The starting design was a 114-residue nanobody (VHH), modelled against a CdiI immunity protein domain-containing protein from Pseudomonas.

Target sequence: MNKDYPKLQQFLSGYFNQDWVDEYSNADEVIANYLSEAPAETIELTKLELAKLIFANLPEPQLQNLLFLEIGCGYYYPHKWPSGTLWLNHIFRKLDKHSPNITK

Starting nanobody: DVQLQESGGGLVQAGGSLRLSCAASGSGAFDYSAGWWRQAPGKEREFVARIDNRGNTKLADSVKGRFTISIDSAENTLALQMNRLKPEDTAVYYCFAFVDIFYWGQGTQVTVSS

All structures and outcomes here were computed, not measured. Numbering is sequential along each chain, not by an antibody scheme.

The nanobody lay against a mostly helical surface. Its framework residues W37, R45, Y94 and W104 gathered around target F55, with W37 also reaching target A51 and K52, and F47 resting on target L48. In CDR3, F98 packed against target F92 and R93, I101 against N89, and F102 against A51, I54 and F92. Binder S33 hydrogen-bonded to target D96, and binder E44 and R50 formed salt bridges with target K52 and E44, respectively. Each step changed the binder and was compared with the baseline, the best design up to that point.

In step 1, the predicted effect of F102S was to reduce binding sharply. F102 had covered target A51, I54 and F92 while its backbone hydrogen-bonded to N89. With serine, the nanobody could not be placed reliably, probably because a small polar side chain left that nonpolar patch unfilled. The baseline was kept.

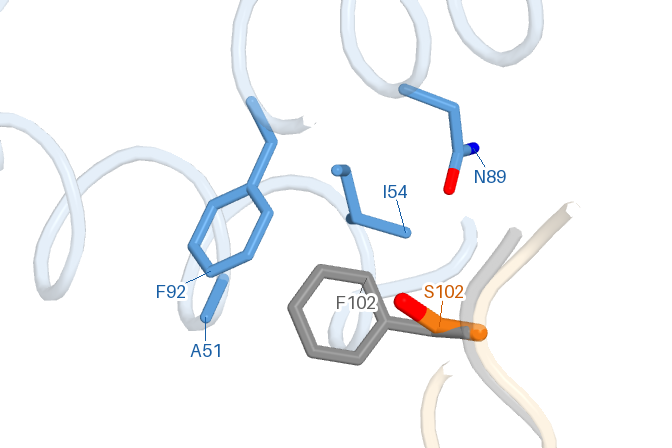
F102S laid onto the baseline pose near target A51, I54, N89 and F92, with the old side chain gray, the new one orange and target residues blue. Throughout, dashed lines are the polar contacts of just the one model drawn; the discussion ignores those that don't recur across predictions.

In step 2, S33L with N56S won by a wide margin on predicted affinity. CDR1 position 33 traded its hydrogen bond to target D96 for packing against F92, while CDR2 position 56 had no stable contact before or after. Binder R50 lost its salt bridge to target E44, but also its unfavorable proximity to K47. Leucine against an aromatic ring was a plausible source of the gain, although neither change was tested alone. Both entered the baseline.

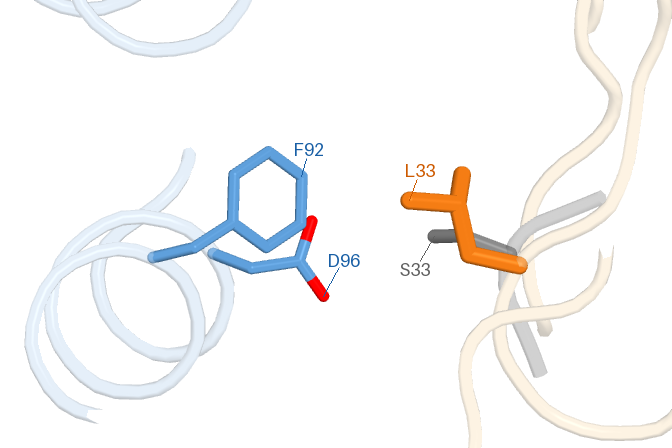
S33L beside target F92 and D96.

After L33F and I101V in step 3, the binder was predicted to bind far more loosely. F33 kept the contact with target F92 and extended to K47, and V101 still packed against N89. Binder R50 regained its salt bridge, and binder K58 met target L48. The added contacts did not explain the loss, and both changes were discarded.

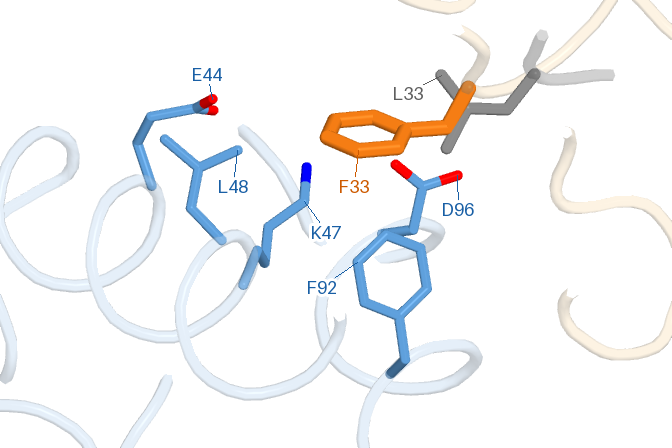
L33F with target E44, K47, L48, F92 and D96.

In step 4, R54L with F102V was expected to weaken binding greatly. CDR2 residue R54 had hydrogen-bonded to target N101, which leucine's side chain cannot do, and valine offered much less surface than phenylalanine to target A51, I54 and F92. No dependable pose emerged, and the pair was dropped. Read with step 1, this hinted that position 102 needed size as well as nonpolar character.

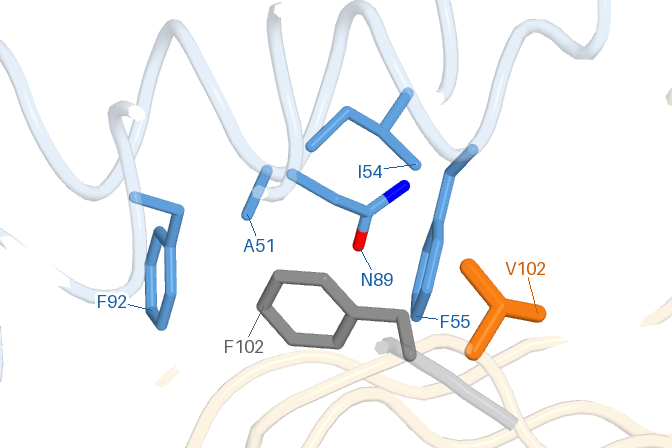
F102V near target A51, I54, F55, N89 and F92.

The verdict on R54G with I101N, in step 5, was much poorer predicted binding. Glycine gave up the hydrogen bond to target N101. The new asparagine still packed against target N89, and binder R50 again paired with target E44. The missing bond, a more flexible CDR2 or the more polar CDR3 side chain could each have contributed. Neither change was kept.

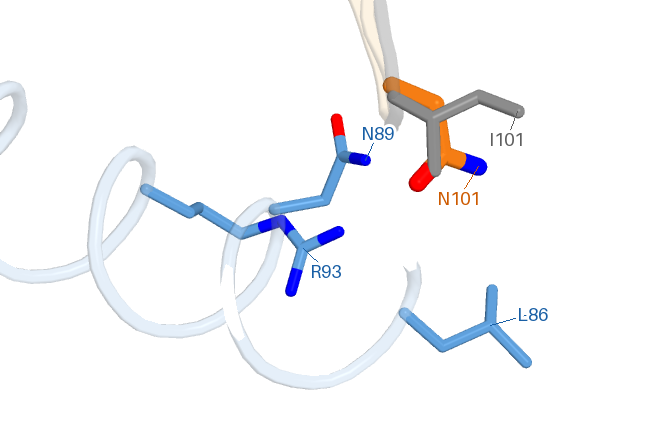
I101N with target L86, N89 and R93.

In step 6, the modelled effect of F98Y was a large reduction in binding. The ring stayed on target F92 but no longer packed against R93, and binder R45 lost its hydrogen bond to the backbone of target F55. Tyrosine adds only a hydroxyl, so the site appeared to have little tolerance for extra bulk or polarity. F98 was retained.

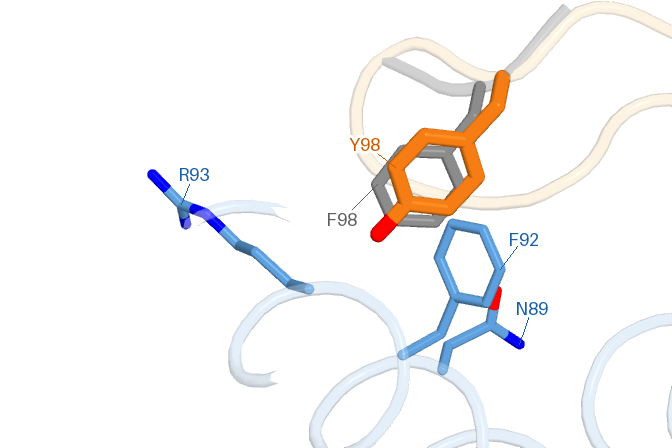
F98Y beside target N89, F92 and R93.

In step 7, I101Y lost heavily to the baseline on predicted affinity. Isoleucine had packed against target N89, whereas the tyrosine variant had no well-defined binding position. The ring may have been too large for the space beside that helix, and the change was rejected.

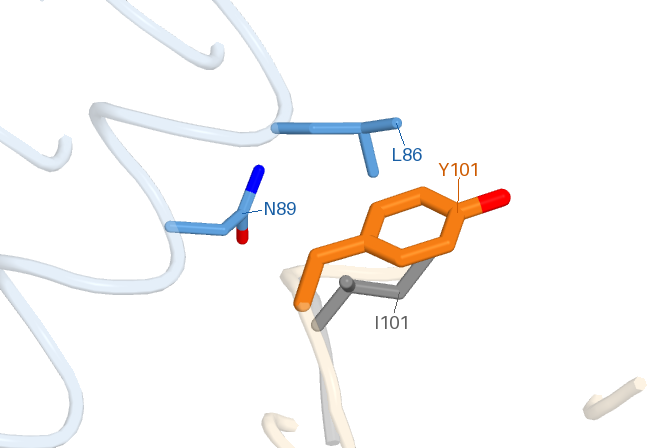
I101Y laid onto the baseline pose near target L86 and N89.

After D100P in step 8, the binder was predicted to bind more loosely. The CDR3 aspartate had only grazed target R93, whereas proline packed against it. Closer contact evidently did not compensate, perhaps because proline removed a negative charge near the arginine or constrained the loop unsuitably. D100 stayed.

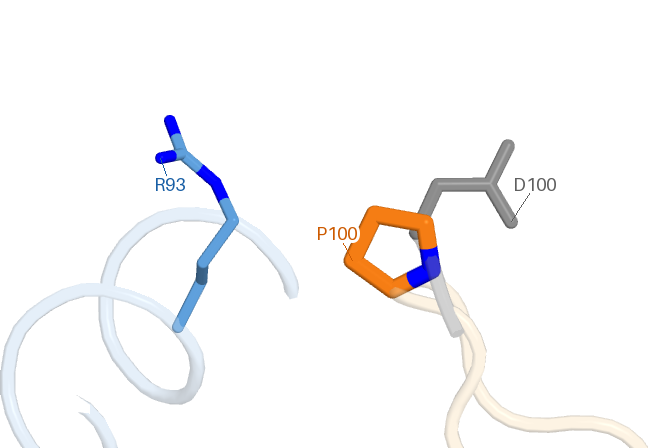
D100P beside target R93.

In step 9, R54H with F98I was expected to weaken binding severely. The changes replaced the arginine bonded to target N101 and the ring lying against target F92 and R93, and the resulting complex could not be modelled with confidence. Branched isoleucine may have been a poor substitute for a flat ring, but its effect was not isolated. The baseline stood.

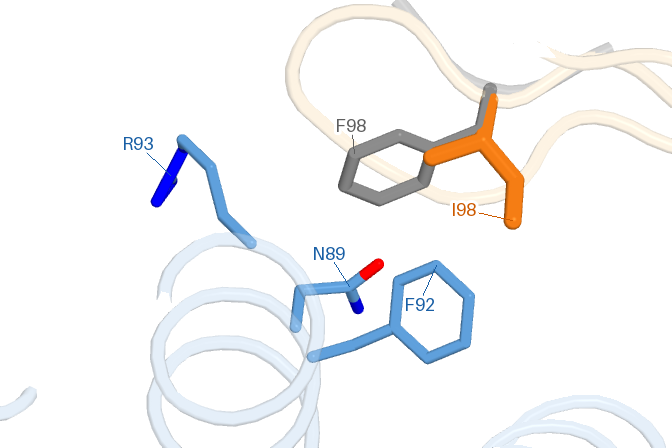
F98I laid onto the baseline pose near target N89, F92 and R93.

For L33F with D100S, step 10 ended in far poorer predicted binding. F33 spread across target K47, L48 and F92, while S100 only brushed N89 and R93. As in step 3, binder R50 paired with target E44 and binder K58 met target L48. This recurrence suggested that the larger ring shifted the neighboring interface unfavorably, though the lost aspartate could also have mattered. Both changes were set aside.

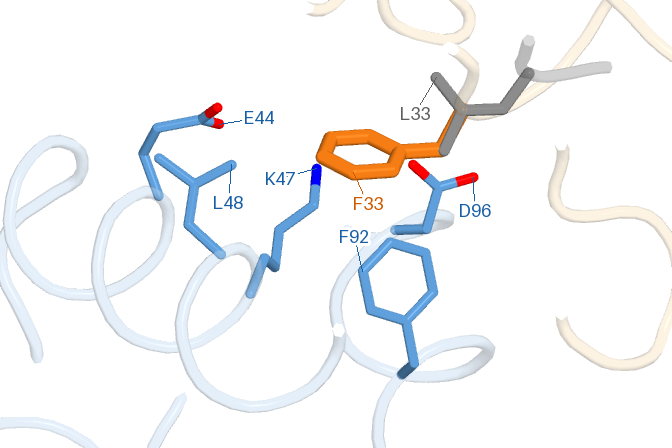
L33F among target E44, K47, L48, F92 and D96.

In step 11, F98H was predicted to reduce binding drastically. Where phenylalanine had packed against target F92 and R93, histidine yielded no trustworthy pose. Its ring is flat but smaller and more polar, so aromaticity alone seemed insufficient here. The change was not adopted.

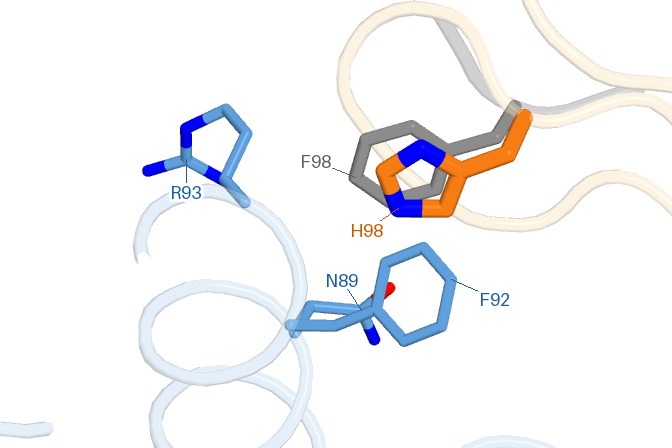
F98H with target N89, F92 and R93.

In step 12, F98Y with F102N lost badly on computed affinity. Both phenylalanines had packed against target F92, and with polar groups at both positions the nanobody found no reliable placement. F98Y had already been costly alone, so the asparagine's share was unknown. The baseline was unchanged.

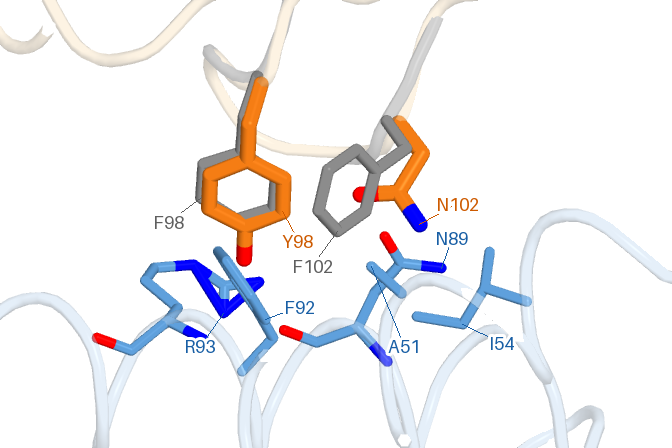
F98Y and F102N laid onto the baseline pose near target A51, I54, N89, F92 and R93.

After V99P in step 13, the binder was predicted to bind more tightly. Neither valine nor proline made a stable target contact, so the contacts offered no explanation. Proline restricts the backbone and may have held CDR3 in a shape that presented F98 and F102 well, an effect it apparently lacked one position along. V99P was carried forward.

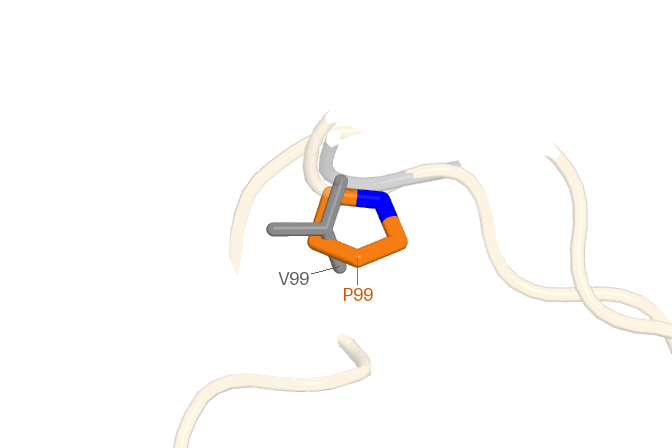
V99P, with no target residue close enough to be drawn.

In step 14, D52R with R54S was expected to improve binding. CDR2 position 52, previously without a steady contact, formed a salt bridge with target D96, although the arginine also came near the like-charged target K47. R54 had by then only grazed target K104, and serine made no lasting contact. Binder W37 additionally reached target L48. Replacing an acid with a base near D96 probably helped, but the changes were not separated. Both joined the baseline.

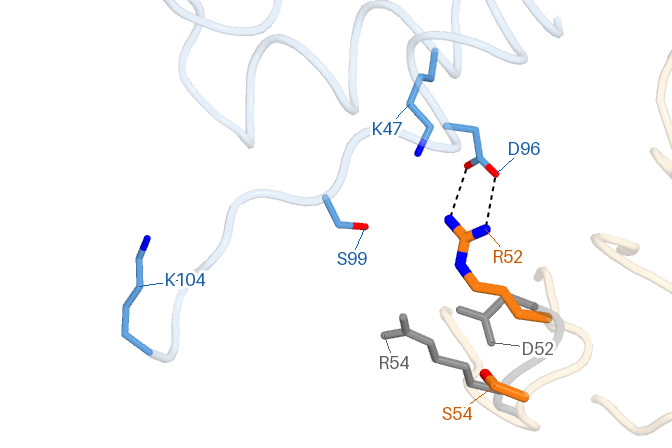
D52R and R54S with target K47, D96, S99 and K104.

The verdict on R52Y with F102S, in step 15, was much poorer predicted binding. The pair removed the charge that paired with target D96 and the ring that covered target A51, I54 and F92, leaving no credible pose. F102S alone had been similarly damaging in step 1, so little could be inferred about tyrosine. Neither was retained.

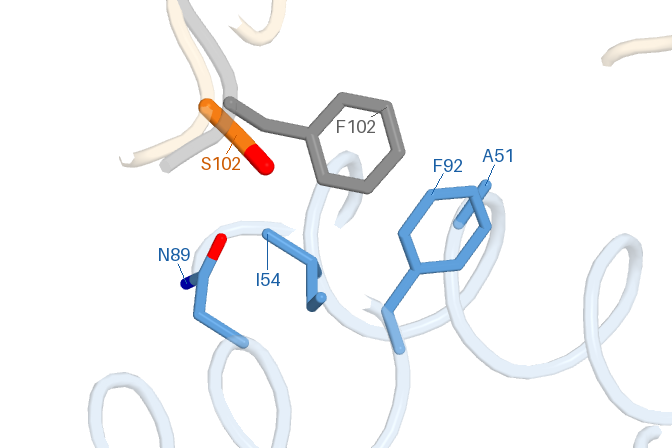
F102S laid onto the baseline pose beside target A51, I54, N89 and F92.

In step 16, the predicted effect of Y32H with F102E was a steep fall in binding. In the baseline, CDR1 residue Y32 packed against target D96 and hydrogen-bonded to it. The variant could not be positioned with confidence. Histidine may have been too short to keep that bond, and glutamate would have brought a charge to the nonpolar patch at target A51, I54 and F92. The pair was rejected.

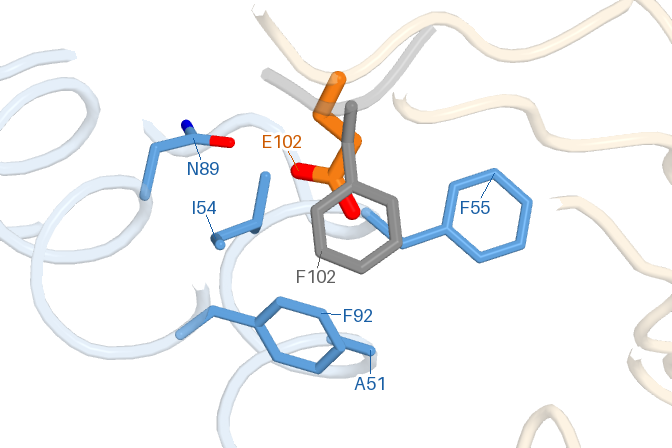
F102E laid onto the baseline pose near target A51, I54, F55, N89 and F92.

In step 17, F98N with F102V lost by a large margin on predicted affinity. Both rings that had met target F92 gave way to smaller side chains, and the pose became uncertain, consistent with loss of the central packing. Both phenylalanines were kept.

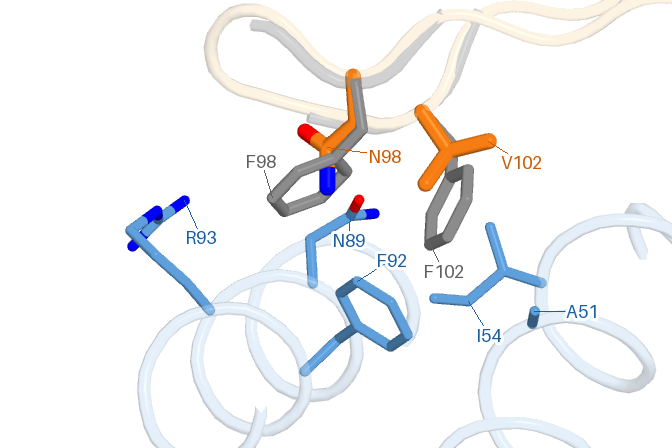
F98N and F102V laid onto the baseline pose near target A51, I54, N89, F92 and R93.

After R52N and I101S in step 18, the binder was predicted to bind more loosely. Neutral N52 lost the salt bridge to target D96, and binder W37 no longer reached target L48, while S101 still packed against target N89. This supported a role for the arginine, although the smaller side chain at 101 may have shared responsibility. Both changes were discarded.

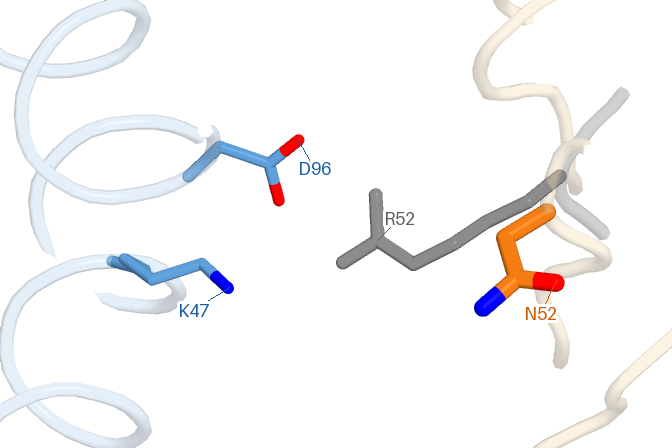
R52N with target K47 and D96.

The best design was therefore that of step 14, carrying S33L, D52R, R54S, N56S and V99P. Its interface was modelled with confidence, and its predicted binding was far stronger than that of the start.

Final nanobody: DVQLQESGGGLVQAGGSLRLSCAASGSGAFDYLAGWWRQAPGKEREFVARIRNSGSTKLADSVKGRFTISIDSAENTLALQMNRLKPEDTAVYYCFAFPDIFYWGQGTQVTVSS

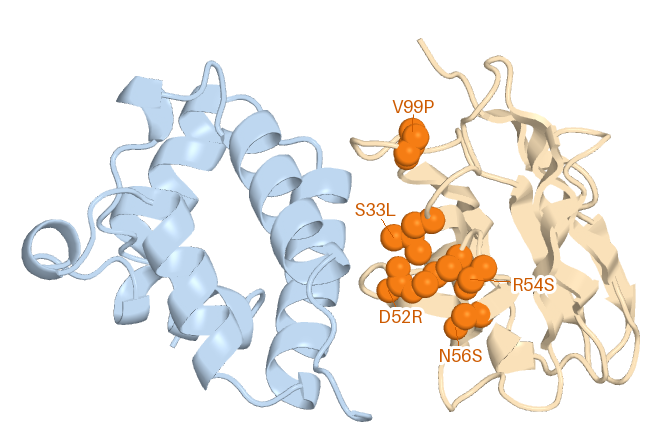
The final complex, with the target pale blue, the binder pale orange and side chains that differ from the start as orange spheres.

Overall, the predictions favored a nonpolar core around target F92, with binder F98 extending to target R93, F102 covering target A51 and I54, and a medium-sized leucine at binder position 33. Beside this core, they favored I101 against target N89, proline at 99, and D100, whose backbone hydrogen-bonded to target R93 in the final model. At the polar edge, target D96 was met by a hydrogen bond from binder Y32 and a positive charge from binder R52. Framework residues W37, R45, F47, Y94 and W104 covered the target surface from L48 to F55, and binder E44 and K58 paired with target K52 and E44, respectively, though none of these binder positions was varied.

The predictions disfavored every replacement tried for F98 or F102, as well as tyrosine at 101 and proline at 100. Designs with phenylalanine at 33, a smaller residue at 101 or a neutral residue in place of R52 also fared worse, though always alongside another change. Extra contacts were no guarantee of better predicted binding, and the gains came with the CDR3 phenylalanines left intact and the positions around them adjusted.